The starting design is an antibody Fv that sits against a bacterial transposase, or possibly one domain of it, gripping the end of a helix and the loop that follows. All structures and outcomes here are predictions, and none has been measured.

Target sequence: MSIRYSQDFKDSLVKLHQEGRSLKSLAEEFGPSKDSIAIWVKQATPVMIQGRSKTFKDVKQLDKRLAILEEENEILSRIA

Starting design: VH: QVQLVQSGAEVKKPGSSVKVSCKASGYTFTSYAIHWVRQAPGQGLEWMGWIHLGLSLTQYNEKFKGRVTITADKSTSTAYMELSSLRSEDTAVYYCARRHGGTDYWGQGTTVTVSS VL: DIQMTQSPSSLSASVGDRVTITCKASQNVDDNLAWYQQKPGKAPKSLISSASSLASGVPSRFSGSGSGTDFTLTISSLQPEDFATYFCQQGGGIPFTFGQGTKVEIK

Predicted structure:
């Protein structure tokens, strides 16, 4: 029977996976199964297909990505 | 090289508390969980919990929740495990370990003896 | 809690023997199983992670297999330095739990 984990904990593992940690590595370090972490990643990450409006989390992710892209665009403008 | 160095042996009376330290070196302390595991004389290993300081997260074995507190100090790269309300069955060697895909690096162990 | 049961509890063997130790989990742990070696007065040493992945510096005579609930550690040709106690540990669910250990002794 699985232990219920806090949302902050789930979000932290999802972030680590998005940054390059394998599901296997996270399971071995922190304890949740690979399958549980995969579910959390799916629930927190935008679907690659064309989607409708996203959760509050989806909006925050888009804002973060936008800020990164704006910084990259500013850097390219200065190189010229 | 990764190294975990623990504090020295302790002799304690029932009802008191013990705090074991684990000083880490050779890696970025805040990037990996530190686990605590104990081994009673002639017995197997028992997982107590972990702390990941960078994520500000802890997890405990429910068996010990209420008596165990796991903390860490970034400035000294040191993790701590405090066990309260000690009983004779808490007599054990206490280990800290850094897990990376599996438990890879262990401290030398700290013997805690609880006797009246 | 996921219970881990090792077999046998102890065994006697000669240098050069093939040794097999089994570990059974009370629930599916996928491949989240580690094997440790422990000598008296010393901390455990990692041998195998993820059921079959050999830890750095561990001799190739050690191998692990299995998934789900049934796991095996094999020492293909026992050496004098291999006389120790061996533990399995599941990492598929909290609390992490260990088998009771298998003591390998000189015959």
């Amino acid at each position: 029977m699985s232990i219920r984990y806090s949302q902050d904990f789930k979000d932290s593992l999802v972030k680590l996976h998005q940054e390059g940690r394998s599901l296997k590595s996270l399971a071995e370090e922190f304890g949740p199964s690979k399958d549980s972490i995969a579910i959390w990643v799916k629930q927190a990450t935008p679907v690659m297909i064309q989607g409708r409006s996203k959760t509050f989390k989806d909006v925050k992710q888009l804002d973060k990505r936008l800020a990164i892209l704006e910084e990259e665009n500013e850097i390219l403008s200065r190189i010229a | 090289q990764v190294q975990l160095v623990q504090s020295g042996a302790e002799v304690k009376k029932p009802g008191s508390s013990v705090k074991v330290s684990c000083k880490a070196s050779g890696y970025t302390f805040t990037s990996y969980a530190i686990h605590w595991v104990r081994q009673a004389p002639g017995q197997g290993l028992e997982w107590m919990g972990w702390i990941h300081l960078g994520l500000s997260l802890t997890q405990y074995n429910e068996k010990f929740k209420g008596r165990v507190t796991i903390t860490a100090d970034k400035s000294t790269s040191t993790a701590y495990m405090e066990l309260s309300s000690l009983r004779s069955e808490d007599t054990a060697v206490y280990y800290c370990a850094r897990r990376h895909g599996g438990t890879d690096y262990w401290g030398q162990g700290t013997t805690v003896t609880v006797s009246s | 809690d996921i219970q881990m049961t090792q077999s046998p509890s102890s065994l006697s063997a000669s240098v050069g023997d093939r040794v097999t130790i089994t570990c059974k989990a009370s629930q599916n742990v996928d491949d989240n199983l580690a094997w440790y070696q422990q000598k008296p007065g010393k901390a455990p040493k990692s041998l195998i992670s993820s059921a079959s992945s050999l830890a750095s510096g561990v001799p190739s005579r050690f191998s692990g297999s299995g998934s789900g609930t049934d796991f095996t550690l094999t020492i293909s040709s026992l050496q004098p330095e291999d006389f120790a106690t061996y533990f399995c540990q599941q990492g598929g669910g909290i609390p992490f739990t260990f088998g009771q250990g298998t003591k390998v002794e000189i015959k």

Binder residues carry H: for the heavy chain or L: for the light chain, and residues without a prefix are the target's. Numbering is sequential along each chain.

On the heavy side, H:W50, H:H52, H:L55 and H:L57 cover a mostly hydrophobic patch made of F9, S12, L16 and F30. H:A33 and H:H35 hydrogen-bond to E29, and H:R99 to the backbone of E28. The light chain's third loop, CDR-L3, surrounds G31: L:G93 bonds to it backbone to backbone, while L:I94 and L:F96 rest against it, the former also reaching I3. Further out, L:S50 hydrogen-bonds to E28, L:D31 forms a salt bridge with K24, and L:D30 lies near the similarly charged D35.

Each variant is made from the parent sequence, the best design so far, and its mutations are carried forward only if it is predicted to do better.

## Variant 1: H:Y32D, L:G93R

H:Y32D puts an acid in place of a ring that grazes E29, and L:G93R adds a long side chain to the glycine bonded to G31. Relative to the parent sequence, the pair lowers predicted affinity. No reliable pose emerges. The aspartate may be repelled by E29, or the arginine may disturb the close backbone pairing.

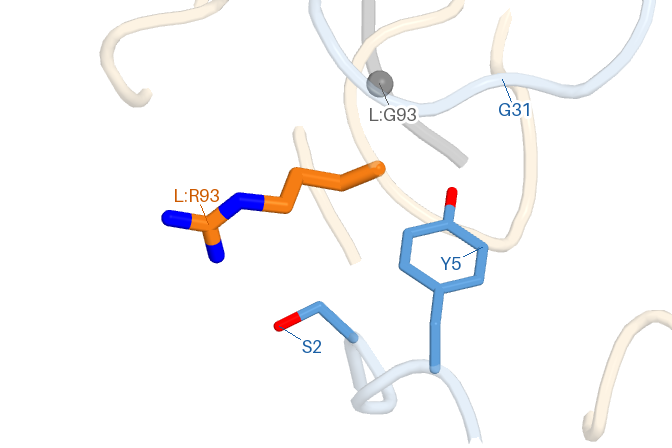
L:G93R near S2, Y5 and G31, with the old side chain gray, the new one orange and target residues blue. These views use one predicted model apiece and draw its polar contacts as dashes; the discussion ignores those that don't recur across predictions.

## Variant 2: L:Q27L, L:N32W

L:Q27L changes a residue with no lasting target contact, and L:N32W enlarges one that brushes A27 and E28. Were the binder to take on both, the expected result would be a loss of binding. The new contacts are uncertain, though tryptophan may be too bulky beside the helix end.

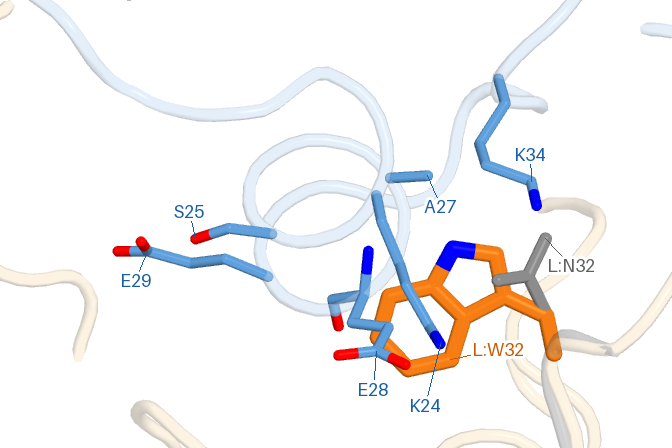
L:N32W, laid onto the parent's pose, near K24, A27, E28 and K34.

## Variant 3: H:H52L, H:G102H

H:H52L replaces a ring lying against F30, and H:G102H adds a ring where glycine skims E28. With these mutations, the complex is predicted to form less readily. The binder cannot be placed with confidence. Loss of ring contact with F30 and crowding near E28 are both plausible causes.

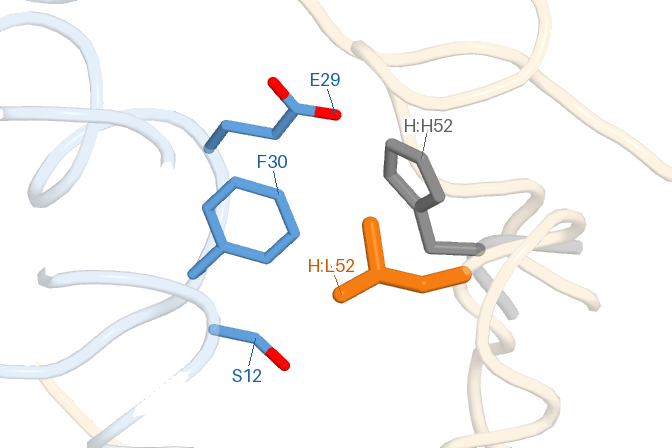
H:H52L beside S12, E29 and F30.

## Variant 4: L:I94L, L:F96W

L:I94L moves the branch point of a side chain touching I3 and G31, and L:F96W enlarges the ring against G31. The pair is predicted to be strongly favorable for binding, and this variant becomes the parent sequence.

L:L94 keeps I3 and G31 and adds Y5, through both packing and a backbone hydrogen bond. L:W96 spans E28 as well as G31. Elsewhere, H:W47 meets I3, H:Q59 meets F9, and H:R99 trades its hydrogen bond to E28 for packing. Because G31 has no side chain, a broad ring can lie close to it, and leucine's shape may let CDR-L3 settle nearer Y5. Neither mutation can be credited alone.

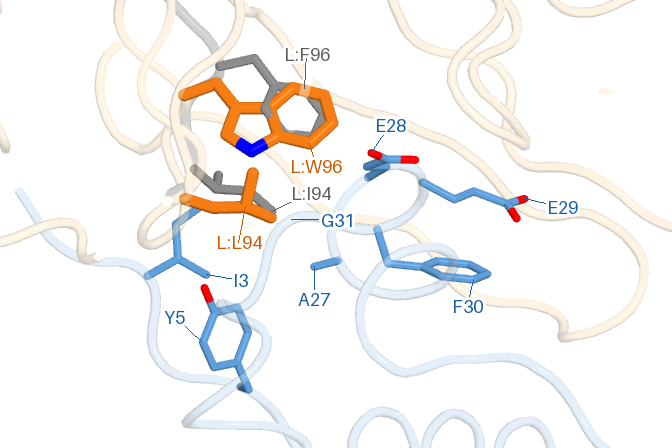
L:I94L and L:F96W with I3, Y5, E28 and G31.

## Variant 5: H:G102S, L:D30M, L:L94G

H:G102S alters a glycine whose backbone now bonds to E28, L:D30M removes the acid near D35, and L:L94G deletes the side chain against I3, Y5 and G31. Against the new parent sequence, the set sharply lowers predicted affinity. There is no dependable pose. Losing the leucine's packing may outweigh any relief of charge repulsion.

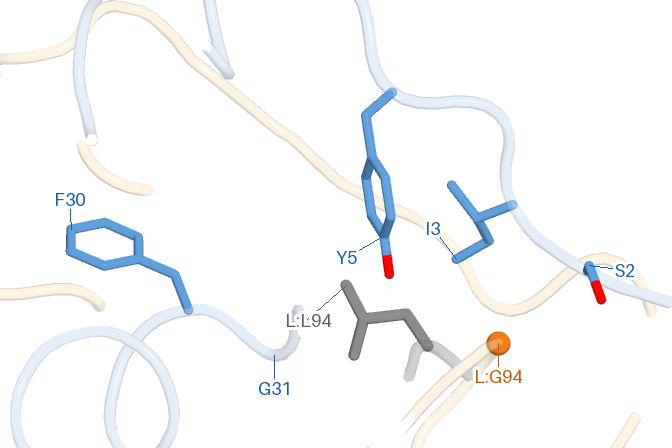
L:L94G, laid onto the parent's pose, near I3, Y5 and G31.

## Variant 6: H:Q59L, L:N32Y, L:L94V

H:Q59L changes a contact with F9, L:N32Y enlarges a residue now skimming S33 and K34, and L:L94V shortens the leucine against I3, Y5 and G31. Were the binder to adopt them, a large loss of binding would be expected. Its placement is unresolved, but valine, branched near the backbone like the original isoleucine, may fit poorly beside Y5.

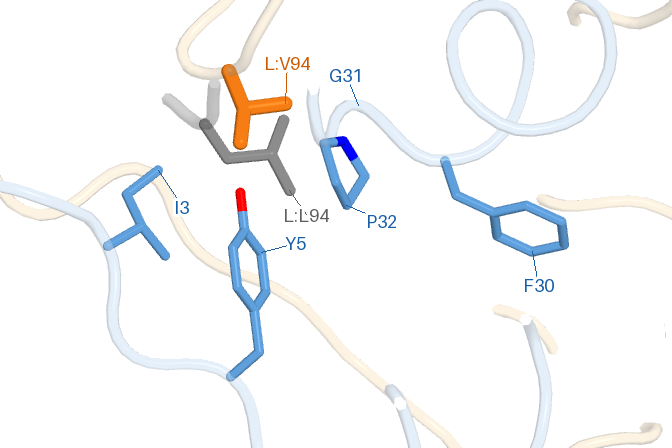
L:L94V among I3, Y5, F30, G31 and P32.

## Variant 7: H:A33N, H:W50Y

H:A33N enlarges the alanine that touches and bonds to E29. H:W50Y shrinks the ring that covers F9 and F30 and bonds to the F30 backbone. Upon these changes, the modelled complex forms far less readily.

H:N33 bonds to the E29 backbone and touches F30, while H:Y50 retains the F30 interactions but loses F9. H:R99 and H:G102 also let go of E28. Contacts gained elsewhere, including a salt bridge from L:D31 to K24, apparently cannot make up for a looser hold on F9 and E28.

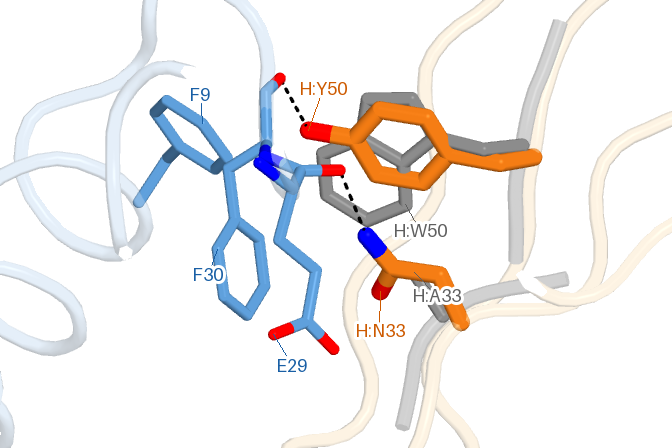
H:W50Y and H:A33N with F9, E29 and F30.

## Variant 8: L:S53N, L:G92R, L:L94I

L:S53N changes a hydrogen-bond partner of K24, L:G92R replaces a glycine grazing G31 and S33, and L:L94I restores isoleucine where leucine meets I3, Y5 and G31. The combination is computed to be highly unfavorable for binding. No trustworthy pose results. A preference for leucine's shape would fit, although the other mutations could also be responsible.

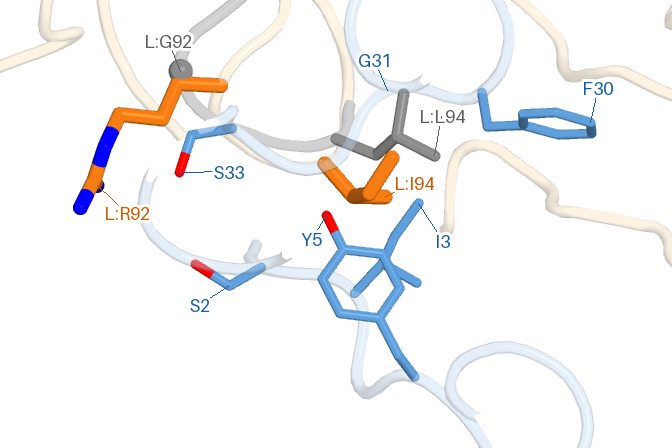
L:L94I and L:G92R, laid onto the parent's pose, near I3, Y5, G31 and S33.

## Variant 9: L:S50G, L:S53R, L:G91K

L:S50G trims a serine lightly touching K24, E28 and K34, L:S53R replaces the serine bonded to K24, and L:G91K extends a glycine brushing G31 and S33. Compared with the parent sequence, they greatly lower predicted affinity. The geometry is uncertain, but added positive charge probably sits badly near K24 and K34.

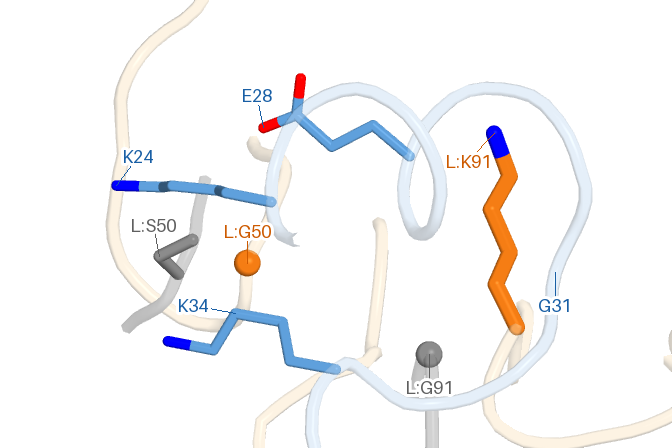
L:G91K and L:S50G with K24, E28, G31 and K34.

## Variant 10: H:W50F, L:G92L, L:W96R

H:W50F removes the hydrogen-bond donor from the ring on F9 and F30, L:G92L adds bulk near G31 and S33, and L:W96R replaces the ring on E28 and G31. Taking on all three would bring a large predicted loss of binding.

H:F50 still covers both phenylalanines but lacks the bond to F30. L:R96 bonds to the F30 backbone and gives up the tryptophan's packing. L:L92 gains backbone bonds to Y5 and G31 and leans on P32 and S33. What the tryptophans supplied seems to matter more than these additions.

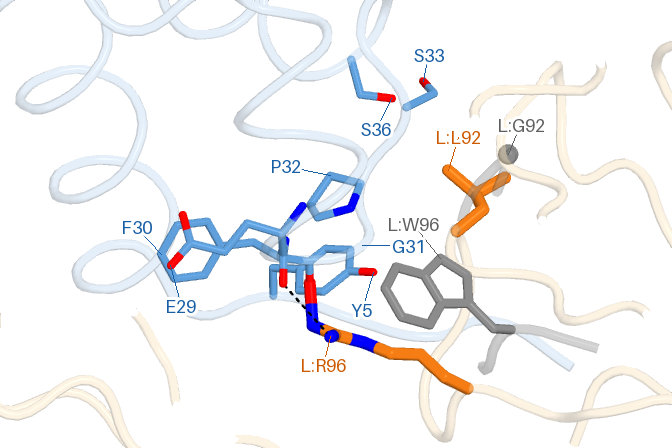
L:W96R and L:G92L with Y5, F30, G31, P32 and S33.

## Variant 11: H:A33H, H:L57V, L:N32E

H:A33H enlarges the alanine on E29, H:L57V shortens a contact with F9, and L:N32E puts an acid where asparagine skims S33 and K34. With them, the complex is expected to form much less readily. No clear pose is found. Histidine may crowd E29, and valine may fall short of F9.

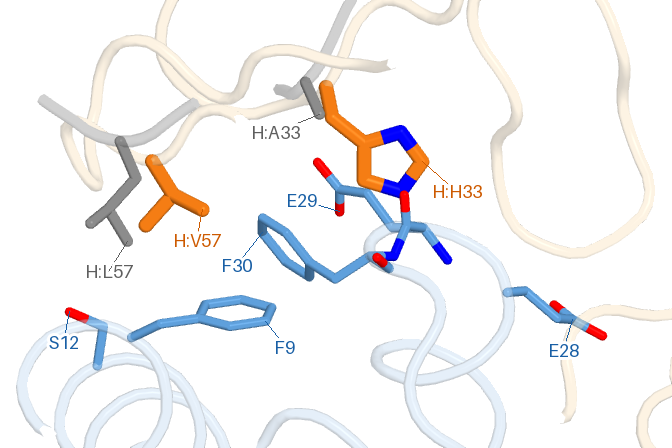
H:A33H and H:L57V, laid onto the parent's pose, near F9, S12, E29 and F30.

## Variant 12: H:Q59I, L:W96R

H:Q59I replaces the glutamine against F9, and L:W96R the tryptophan against E28 and G31. Together they are predicted to be very unfavorable for binding. The binder shifts, H:I59 makes no lasting contact, and H:W50 loses its bond to F30. L:R96 again exchanges packing for a bond to the F30 backbone, suggesting that a polar contact is a poor substitute for the broad ring.

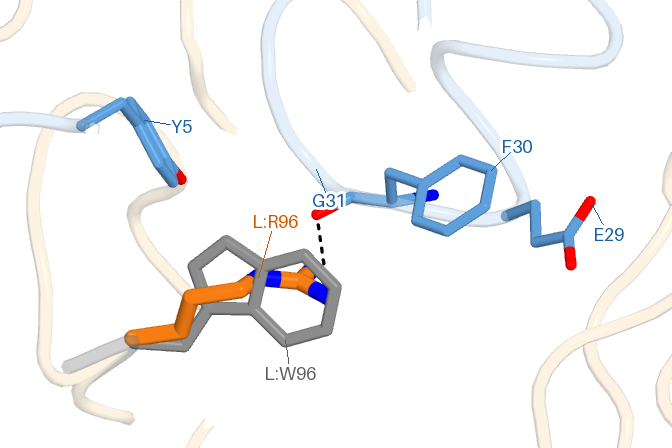
L:W96R near Y5, E29, F30 and G31, with the parent laid onto the new pose.

## Variant 13: H:L57I, H:Q59M, L:P95A

H:L57I and H:Q59M reshape side chains touching F9, and L:P95A replaces the proline resting on S2 and I3. With the parent sequence as the baseline, they lower predicted affinity steeply. The new interface cannot be read reliably. Alanine may loosen CDR-L3, or the fit around F9 may suffer.

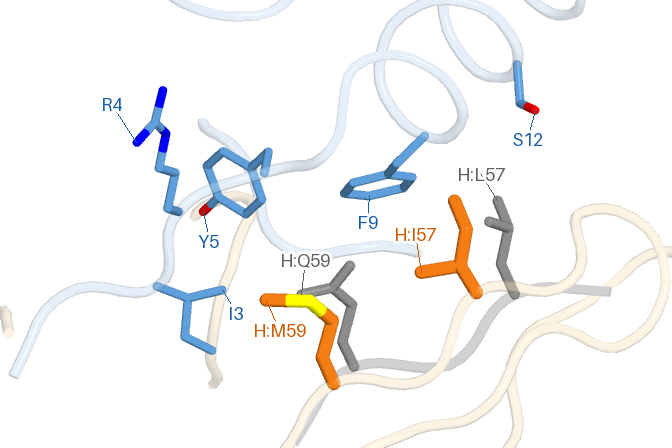
H:L57I and H:Q59M, laid onto the parent's pose, near I3, Y5, F9 and S12.

## Variant 14: L:S53W, L:G92T

L:S53W puts a large ring in place of the serine bonded to K24, and L:G92T adds a branched side chain where glycine grazes G31 and S33. Were the binder to carry both, the computed result would be a major loss of binding. Without a settled pose, a broken bond to K24 or strain in CDR-L3 remains conjecture.

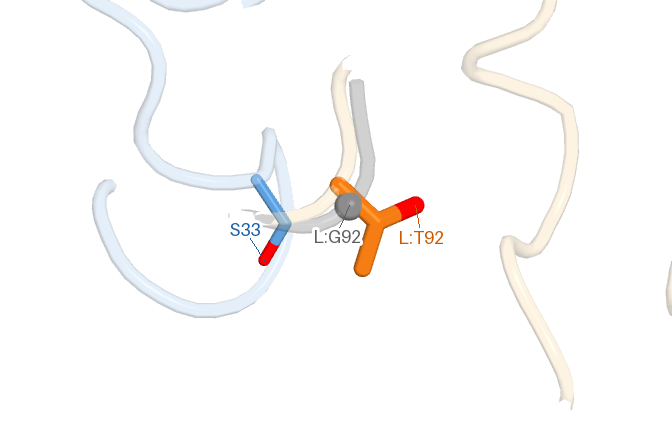
L:G92T beside S33.

## Variant 15: H:G101A, H:G102S, L:D31E

H:G101A and H:G102S replace glycines that respectively brush and bond to E28, and L:D31E lengthens the acid now paired with K34. Upon these mutations, the predicted complex forms far less readily.

In a shifted pose, H:A101 touches K24 and S25 and takes over the backbone bond to E28, which H:S102 only grazes. L:E31 leaves K34, bonds to S33 and lies against the acidic D35. That repulsion may contribute, as may the loss of H:W50's bond and H:L55's packing at F30.

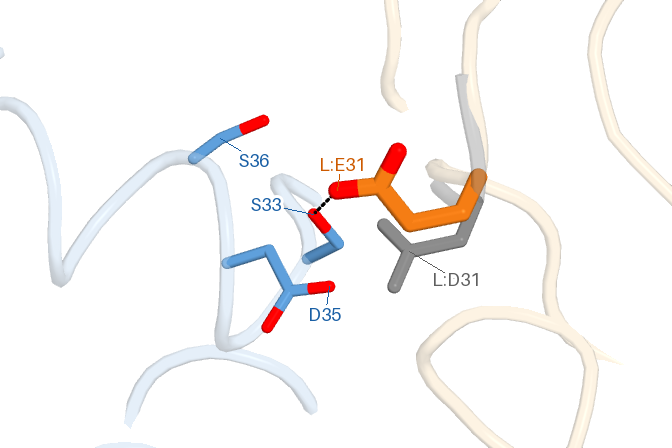
L:D31E near S33, D35 and S36, with the parent laid onto the new pose.

## Variant 16: H:Y32F, L:D31Y

H:Y32F removes the hydroxyl from a ring skimming E29, and L:D31Y replaces the salt-bridge partner of K34. The pair is modelled as unfavorable for binding. H:F32 settles on E29 and L:Y31 on D35, but the binder moves, H:L57 leaves F9 and H:W50 loses its bond to F30. The salt bridge may help hold the parent's orientation.

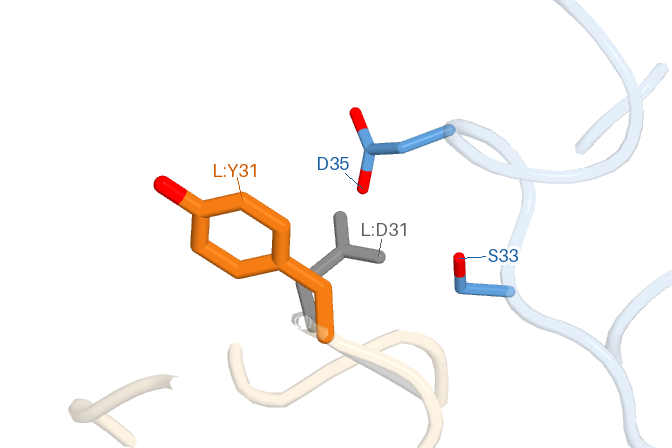
L:D31Y near S33 and D35, with the parent laid onto the new pose.

## Variant 17: H:L55F, L:L94Q

H:L55F enlarges the leucine against S12 and F30, and L:L94Q puts a polar amide where leucine meets I3, Y5 and G31. Relative to the parent sequence, they greatly reduce expected affinity. No convincing pose appears. Glutamine may suit this hydrophobic contact poorly, or phenylalanine may crowd F30.

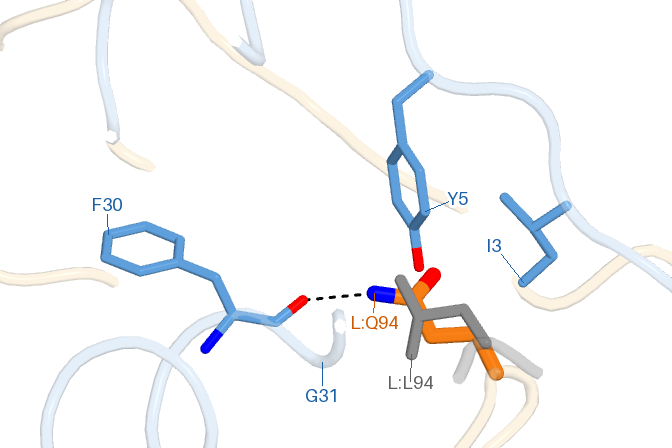
L:L94Q among I3, Y5, F30 and G31.

## Variant 18: H:R99I, H:D104S, L:G92D

H:R99I replaces the arginine lying against E28, H:D104S removes an acid with no lasting target contact, and L:G92D adds one where glycine brushes G31 and S33. Taking on these mutations gives a predicted improvement in binding, and the variant becomes the parent sequence.

H:I99 only grazes E28 and E29, L:D92 likewise G31 and S33, and H:S104 makes no stable contact, so their own contacts do not explain the gain. Nearby, H:H100 switches its hydrogen bond from E29 to R21 and packs against E29, while L:S50 regains its bond to E28. An indirect adjustment of the heavy chain's third loop is possible.

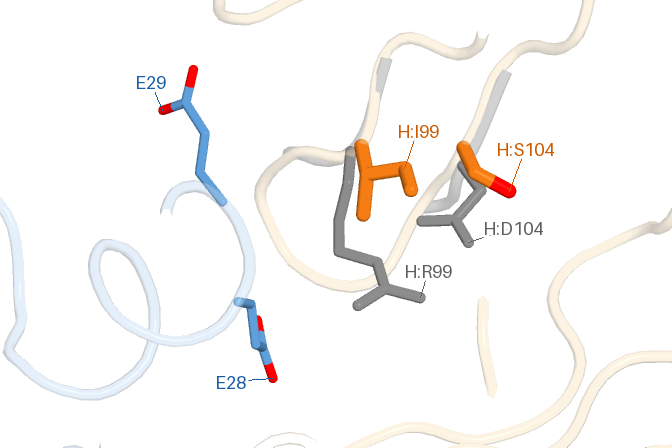
H:R99I and H:D104S with E28 and E29.

## The resulting design

The best design is variant 18, carrying L:I94L, L:F96W, H:R99I, H:D104S and L:G92D. It is predicted to bind far better than the start, with moderate confidence in its interface.

Final design: VH: QVQLVQSGAEVKKPGSSVKVSCKASGYTFTSYAIHWVRQAPGQGLEWMGWIHLGLSLTQYNEKFKGRVTITADKSTSTAYMELSSLRSEDTAVYYCARIHGGTSYWGQGTTVTVSS VL: DIQMTQSPSSLSASVGDRVTITCKASQNVDDNLAWYQQKPGKAPKSLISSASSLASGVPSRFSGSGSGTDFTLTISSLQPEDFATYFCQQGDGLPWTFGQGTKVEIK

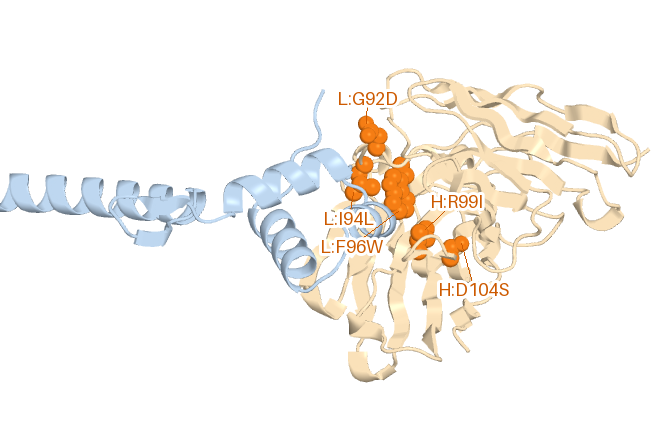
The whole final complex, with the target pale blue, the binder pale orange and side chains that differ from the start as orange spheres.

## What this target wants

The predictions favor a close fit around E28 through G31, with hydrophobic cover on either flank. Every variant combines mutations, so preferences at single positions are inferences. The strongest case is for leucine at L:94, reaching Y5, together with tryptophan at L:96, lying across E28, E29 and G31. Beside them, the favored design keeps L:G93 for backbone pairing and L:P95 against I3.

On the heavy chain, the predictions favor H:W50, which both covers F9 and F30 and donates a hydrogen bond, supported by H:H52, H:L55, H:L57 and H:Q59. Small residues at H:33 and H:102 appear to suit backbone bonding to E29 and E28. At the rim, the short acid L:D31 pairs with K34 and H:H100 engages R21, while arginine at H:99 appears dispensable despite the nearby glutamates.

The predictions argue against shortening L:L94, branching it nearer the backbone or making it polar, against replacing H:W50 or L:W96, and against adding positive charge near K24 and K34 or extending an acid toward D35. New contacts elsewhere do not rescue predicted binding in variants that loosen the hold on F9, F30 or G31.